The binding site considered here, on sirohydrochlorin cobaltochelatase from Caloramator, poses a mixed chemical problem. Its few nonpolar side chains lie among many acidic groups and some basic ones, so a binder must cover the nonpolar patches while leaving the nearby charges with partners or access to water. All structures and outcomes below are computed predictions, and no affinity has been measured.

Target sequence: MEAILLISHGSRSNEAEKTFFRVAEEFEKFIGMKVYPTFMEFNRPGIEMAIENMYSDGVRKIIAMPYFLYSGIHIKEDVPEMLKCAKEKYNDLIIEFVGPIDFHPLMLEILKERLEDKRVRI

Starting binder sequence: NRAEFAETMRKVGRLLVRKVRKAATAYREAEEKGGEEEEKARLVLEEDLRELRSHIAEFRRKLAAQ

Predicted starting complex, target first:
């Protein structure tokens, strides 16, 4: 069984957490694959726990997708190292890592739409 | 190889310790608010501690198997 591990940085903000869970739920509906949300910090489940849950559910191929706008230390080092540890623990897992959102022309369409939305004067 | 494995396990160990420290600070701050916010922060800290303990146990087990 193959599934998506959707990775966010995490936040102490309850609103940010709720938004990310909504992203995961809507993405699951959109793509038709099981999506497991996870957080690097502050929220549950963490990456190791999420992978343990995936493995217990019969997942053997993980597509790890960072929900980050750009590459930073987390993308270049932290997440890959944690994924390597999971691979050592569950040596029959196949783990593939996808790059961050970064630049994508569809993001320009989102920005354009927000430009046309209501604005709040500061 | 063995050197790469040990390096990865140490790096992740340091990440998990930092994660626990941040969760502990968040829990301490949430205690003043109490209620649901305190409970959520406590559960995060408990999970992070469990992950750290599991990581240490896994590291020790893999070293002993060699």
């Amino acid at each position: 069984m193959e599934a998506i591990l959707l990775i966010s940085h995490g936040s102490r903000s309850n609103e940010a957490e709720k938004t990310f869970f909504r992203v995961a739920e809507e993405f699951e509906k959109f793509i038709g694959m099981k999506v497991y949300p996870t957080f690097m910090e502050f929220n549950r489940p963490g990456i190791e726990m999420a992978i343990e849950n995936m493995y217990s559910d019969g997942v053997r191929k993980i597509i790890a997708m960072p929900y980050f706008l750009y590459s930073g230390i987390h993308i270049k080092e932290d997440v890959p190292e944690m994924l390597k540890c999971a691979k050592e623990k569950y040596n029959d897992l196949i783990i593939e890592f996808v790059g961050p959102i970064d630049f994508h022309p569809l993001m320009l369409e989102i920005l354009k739409e927000r430009l046309e939305d209501k604005r709040v004067r500061i | 190889n063995r050197a790469e494995f040990a390096e990865t396990m140490r790096k992740v160990g340091r990440l998990l310790v930092r994660k626990v420290r941040k969760a502990a600070t968040a829990y301490r701050e949430a205690e003043e608010k109490g209620g649901e916010e305190e409970e959520k922060a406590r559960l995060v800290l408990e999970e992070d501690l469990r992950e750290l303990r599991s990581h240490i146990a896994e590291f020790r087990r893999k070293l002993a198997a060699q």

The starting design is a 66-residue minibinder that presents two helices. The first runs across target Glu88, Cys85, Met82, Glu81 and Asp78 toward the loops bearing Met40 and Arg12. The second follows target Phe42 through Met49. Each round makes substitutions in the incumbent, the best binder so far, and is compared with it.

## Round 1: L16Y+E58N

Grafting L16Y+E58N onto the starting design improves its predicted grip on the target. On the first helix, Leu16 only grazes target Glu48 and Met82, whereas the larger Tyr16 rests against both. On the second, Glu58 has no lasting contact, and Asn58 brushes target Cys85, Glu88 and Lys89. Binder Ser54 also gains a hydrogen bond to target Lys89, and binder His55 meets target Cys85. Better filling and the removal of an acid near Glu88 may both help. The pair is carried forward.

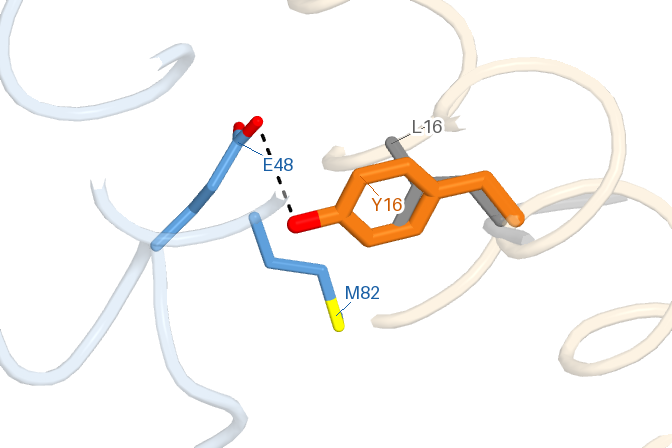
L16Y beside target Glu48 and Met82, with the old side chain gray, the new one orange and target residues blue. Throughout, dashed lines are the polar contacts of just the one model drawn; the text goes by what most predictions agree on, which may be fewer bonds.

## Round 2: K19R

When K19R is introduced into the incumbent, predicted binding declines. Lys19, on the first helix, lies against target Met40, but Arg19 leans on target Glu41 instead. The charge is conserved, so the loss may reflect a poorer fit of the broad guanidinium group beside Met40. Lys19 stays.

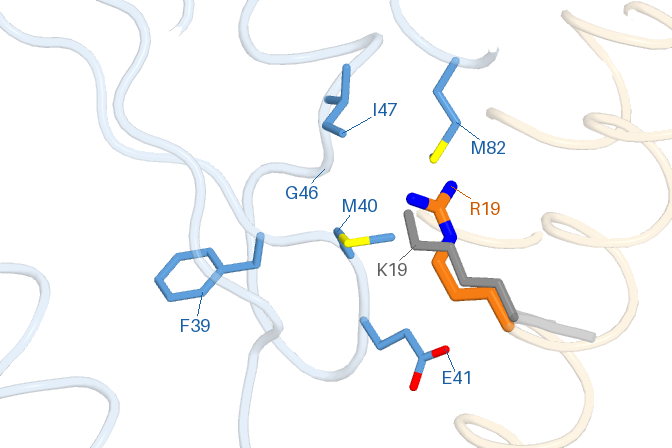
K19R with target Phe39, Met40, Glu41, Gly46, Ile47 and Met82.

## Round 3: E47P

The substitution E47P makes the modelled hold on the target far looser. Glu47, on the second helix, contacts target Arg44 and Met49 and hydrogen-bonds to the backbone of target Gly46. With proline, the binder cannot be placed reliably. Proline cannot reproduce those interactions and probably distorts the helix as well. Glu47 is retained.

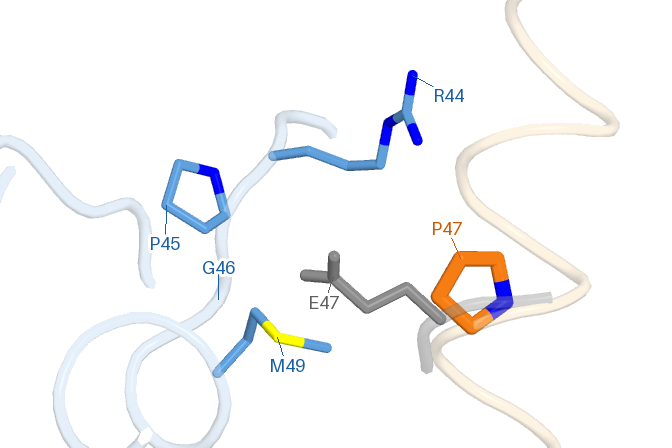
E47P with target Arg44, Pro45, Gly46 and Met49.

## Round 4: R50Y

Grafting R50Y onto the incumbent strengthens its computed grip. Arg50, on the second helix, scarcely reaches target Met49. Tyr50 settles against it and hydrogen-bonds to target Glu52, suggesting that a ring with a polar tip suits this boundary between sulfur-containing and acidic side chains. Binder Asn58 gains a hydrogen bond to the backbone of target Cys85, while binder Ala26 eases away from target Arg12. Tyr50 is kept.

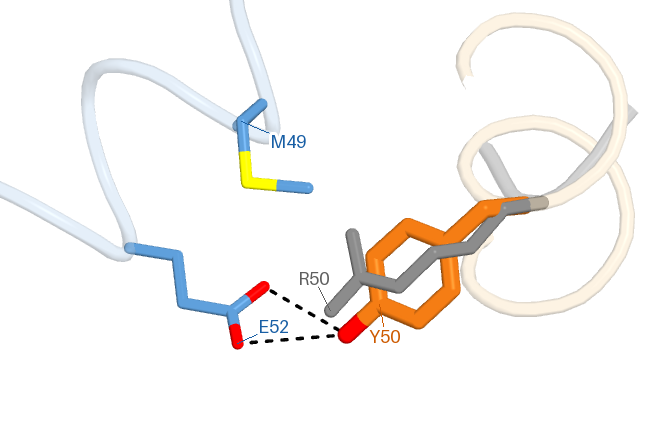
R50Y with target Met49 and Glu52.

## Round 5: V12A

With V12A in the incumbent, predicted binding declines sharply. Val12, on the first helix, nestles among target Glu81, Met82 and Cys85, and alanine reaches only Cys85. Removing two methyl groups probably leaves this patch underfilled. Polar contacts also shift: binder Tyr16 and Arg18 gain bonds to target Glu48 and Asp78, respectively, while binder Lys11 loses target Glu77 and binder Asn58 loses its backbone bond. Val12 stays.

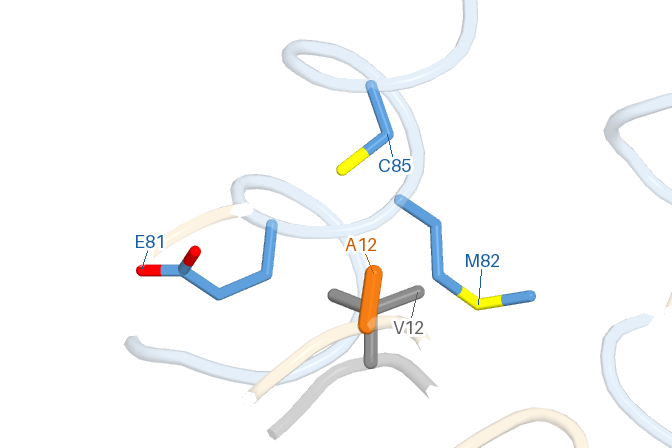
V12A with target Glu81, Met82 and Cys85.

## Round 6: K11Y+V12Y

The change K11Y+V12Y leaves the expected hold much looser, and no trustworthy arrangement of the complex emerges. In the incumbent, Lys11 forms salt bridges with target Glu77 and Glu81, next to the patch filled by Val12. The tyrosines remove a complementary charge and may crowd that patch, although their effects cannot be separated. Both are discarded.

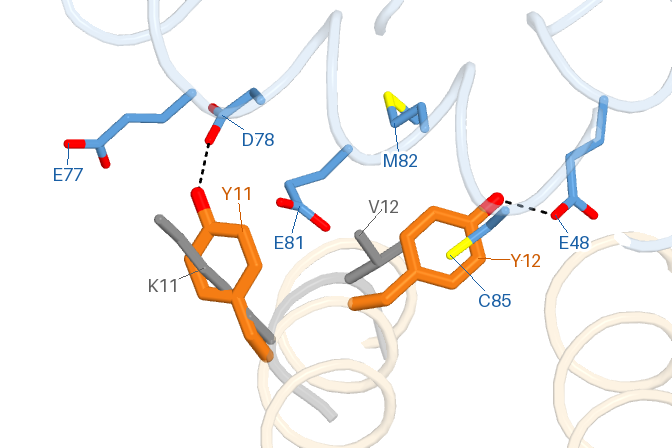
K11Y+V12Y with target Glu48, Glu77, Asp78, Glu81, Met82 and Cys85.

## Round 7: L15M+Y16R

Grafting L15M+Y16R onto the incumbent greatly loosens its predicted grip. Met15 preserves the contact of Leu15 with target Asp78 and adds target Met82. Arg16 forms a salt bridge with target Glu48 but gives up the tyrosine's contact with Met82. Binder Val12 also loses Met82, and binder Lys11 loses both salt bridges. The new ion pair seems poor compensation for this rearrangement, and neither substitution is kept.

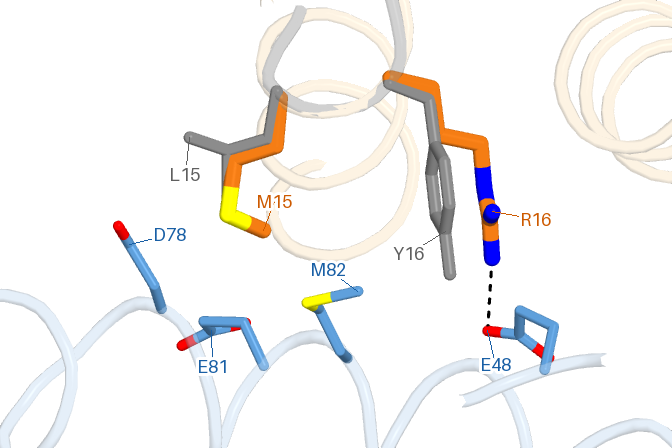
L15M+Y16R with target Glu48, Asp78, Glu81 and Met82.

## Round 8: H55Q

When H55Q is introduced, computed binding weakens. His55, on the second helix, covers target Cys85, whereas Gln55 turns to target Glu48 and hydrogen-bonds to it. Binder Tyr16 loses its contact with Glu48, and binder Lys11 its salt bridge to target Glu77. Ring contact with the cysteine appears more useful than the polar bonds gained here and elsewhere. His55 remains.

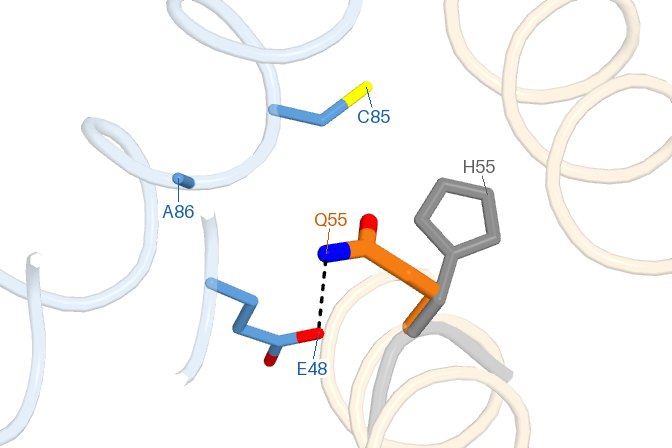
H55Q with target Glu48, Cys85 and Ala86.

## Round 9: L15F+E29L+V44P

The combination L15F+E29L+V44P makes the modelled hold far looser. Phe15 trades target Asp78 for Glu41 and Met82, and Leu29 forfeits the salt bridge to target Arg12. Pro44, within the second helix, abandons the valine's contacts with target Phe42 and Asn43 and only skims Arg44. Binder Lys19 and Lys22 also lose contacts along this target loop. Any of the three could be responsible, and all are dropped.

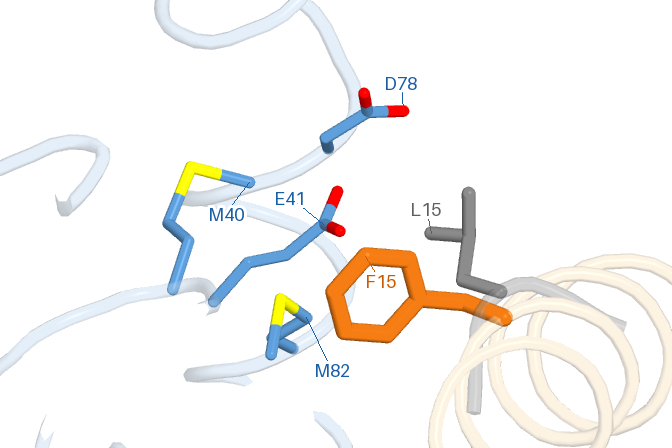
L15F with target Met40, Glu41, Asp78 and Met82.

## Round 10: K11Q+L15M

Grafting K11Q+L15M onto the incumbent loosens its expected grip. Met15 again touches target Asp78 and Met82, but neutral Gln11 makes only glancing contact with target Glu77 and Glu81, in place of the lysine's salt bridges. Binder Thr8 loses target Glu81, and binder Asn58 its backbone bond. The missing charge is a plausible cause, though Met15 has now appeared in two weaker variants and may contribute. The incumbent stands.

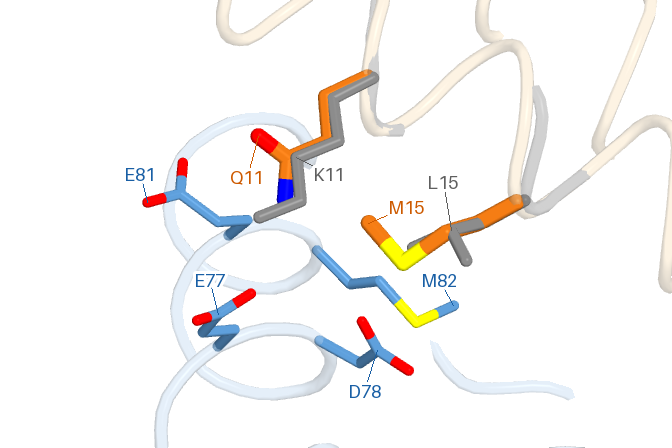
K11Q+L15M with target Glu77, Asp78, Glu81 and Met82.

## Round 11: V44L+Y50Q+E51Q

When V44L+Y50Q+E51Q is introduced, predicted binding falls steeply, and the binder's placement becomes uncertain. Three second-helix contacts are altered together: Val44 against target Phe42 and Asn43, Tyr50 against target Met49 and Glu52, and Glu51 hydrogen-bonded to the backbone of target Glu48 and Met49. Glutamine lacks the tyrosine's ring and is a weaker acceptor than glutamate, but the cost cannot be apportioned. None is retained.

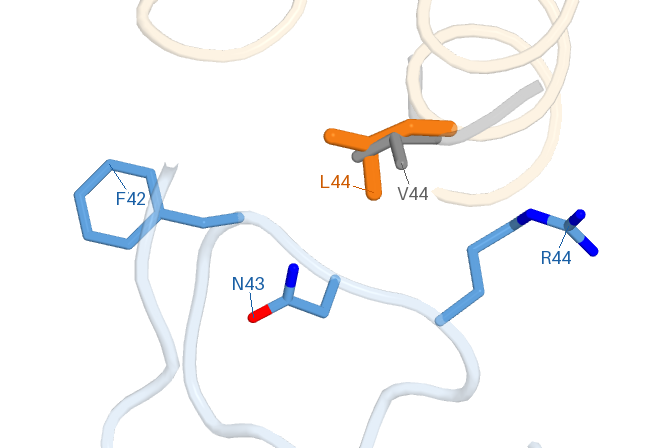
V44L with target Phe42, Asn43 and Arg44.

## Round 12: Y16I+A26V+E29D

The change Y16I+A26V+E29D gives a looser computed hold. Val26 reaches target Arg12 and Phe42, where alanine only brushes Arg12. However, Ile16 loses target Glu48 and Met82, and Asp29 loses the salt bridge to Arg12, both perhaps for lack of reach. Binder Lys11 also loses its salt bridges, and binder Glu51 sits close to the like charge of target Glu48. The set is discarded.

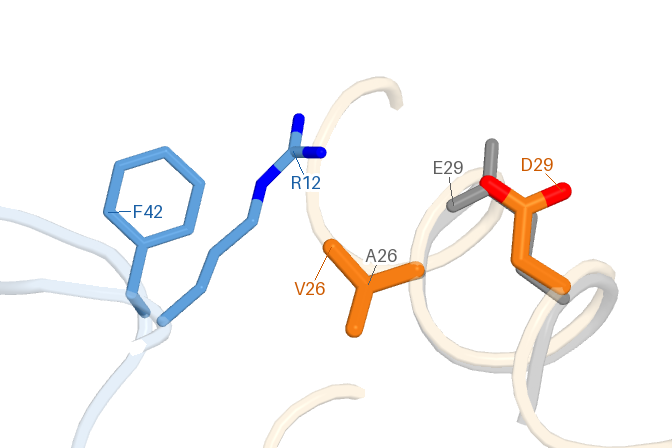
A26V and E29D with target Arg12 and Phe42.

## Round 13: A26D+K62W

Grafting A26D+K62W onto the incumbent improves its predicted grip. Asp26, on the first helix, turns a marginal contact with target Arg12 into a salt bridge, while binder Glu29 loses its own. Trp62, late in the second helix, gives up the lysine's salt bridge to target Glu88 but still lies against that residue. Binder Phe5 and Met9 gain contacts with target Lys84 and Glu88, respectively, and binder Lys22 loses some loop contact. Charge pairing and broader burial could each help. Both substitutions are carried forward.

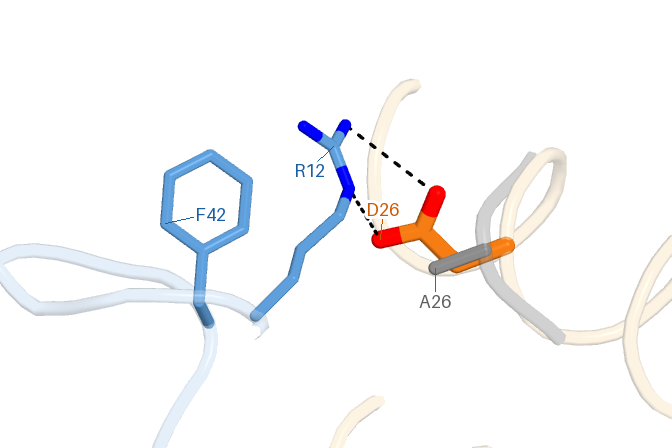
A26D with target Arg12 and Phe42.

## Round 14: E47K

With E47K introduced, modelled binding declines. Lys47 keeps the glutamate's contacts with target Arg44 and Met49 and adds a hydrogen bond to the backbone of target Asn43, while binder Tyr50 loses close contact with target Glu52. A positive charge beside Arg44 is probably less favorable than a negative one. Glu47 stays.

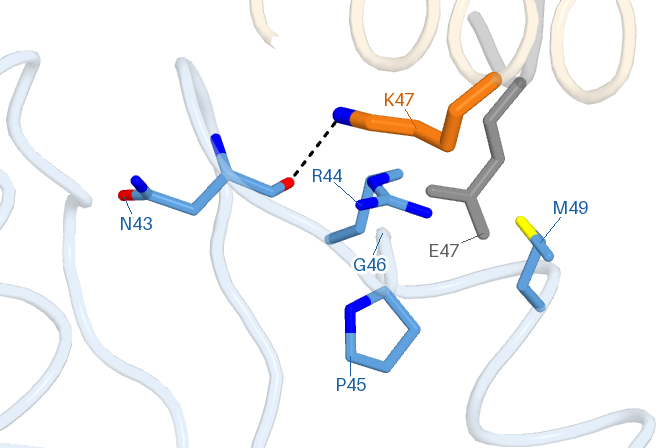
E47K with target Asn43, Arg44, Pro45, Gly46 and Met49.

## Round 15: K19L+E47G

The pair K19L+E47G loosens the expected hold. Leu19 still touches target Glu41 but loses Met40, including the lysine's hydrogen bond to its backbone. Gly47 loses target Met49, scarcely meets target Arg44 and may make the helix less stable. Either loss could explain the result, and neither substitution is kept.

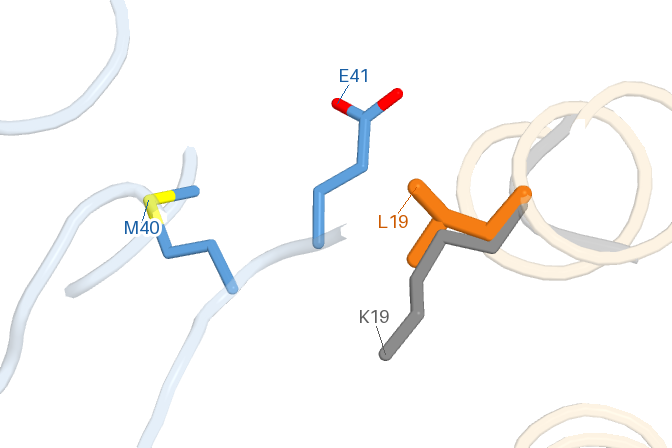
K19L with target Met40 and Glu41.

## Round 16: K11R

Grafting K11R onto the incumbent leaves its predicted grip essentially unchanged. Lys11 bridges target Glu77 and Glu81, whereas Arg11 pairs with Glu81 alone. One ion pair from a basic side chain apparently suffices here. The incumbent keeps Lys11.

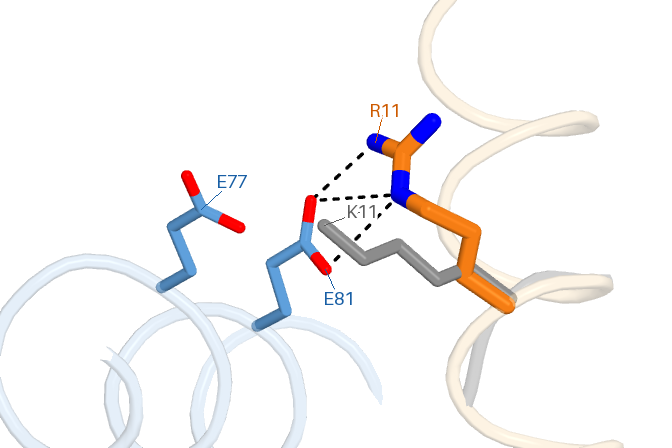
K11R with target Glu77 and Glu81.

## Round 17: K11R+D48G+L49Q

When K11R+D48G+L49Q is introduced, computed binding improves. Arg11 again pairs with target Glu81 and gives up Glu77. Binder positions 48 and 49, on the second helix, make no persistent contact with the target before or after. Since K11R alone is neutral, the gain presumably requires one or both of the other substitutions, but the contacts do not explain it. All three are retained.

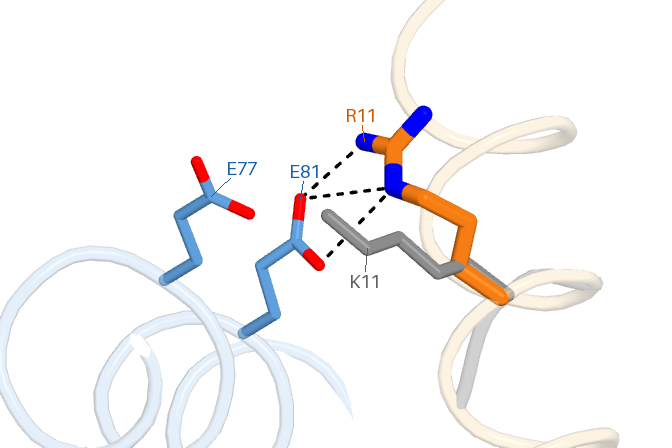
K11R with target Glu77 and Glu81.

## The final design

The round 17 design is the best overall, carrying K11R+L16Y+A26D+D48G+L49Q+R50Y+E58N+K62W. Its interface is modelled with confidence, and its predicted binding is far better than that of the starting design.

Final binder sequence: NRAEFAETMRRVGRLYVRKVRKAATDYREAEEKGGEEEEKARLVLEEGQYELRSHIANFRRWLAAQ

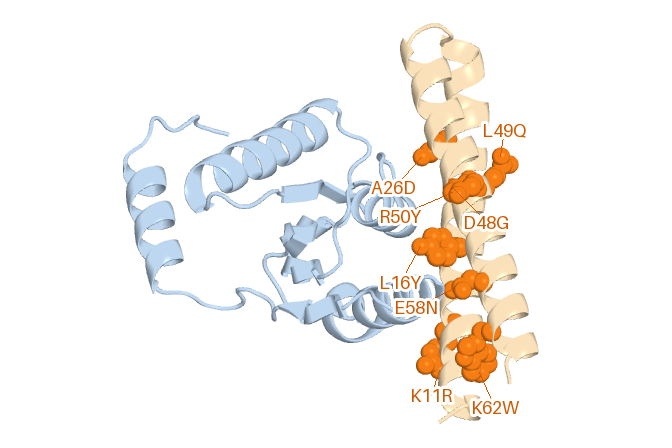
The final complex, with the target pale blue, the binder pale orange and side chains that differ from the start shown as orange spheres.

## What the target wants from a binder

The predictions favor close coverage of target Met82, Cys85 and Met49. On the binder, this means a compact branched side chain at position 12, histidine at 55, and tyrosines at 16 and 50, where nonpolar and acidic target residues meet. The evidence is most direct for Val12, His55 and Tyr50, each tested singly.

Around these contacts, the predictions favor specific polar partners on the binder: lysine or arginine at 11 for target Glu81, lysine at 19 for the Met40 backbone, and glutamate at 47 beside target Arg44 and Gly46. Binder Glu51 holds the backbone of target Glu48 and Met49, and binder Val44 meets target Phe42, though neither is tested alone. Binder Asp26, facing target Arg12, and Asn58 and Trp62, near target Cys85 and Glu88, are supported only as members of pairs.

The models argue against shrinking binder Val12, placing proline in the contacting helices, reversing the charge at binder position 47, and exchanging ring contacts with target Met82 or Cys85 for a polar bond to target Glu48.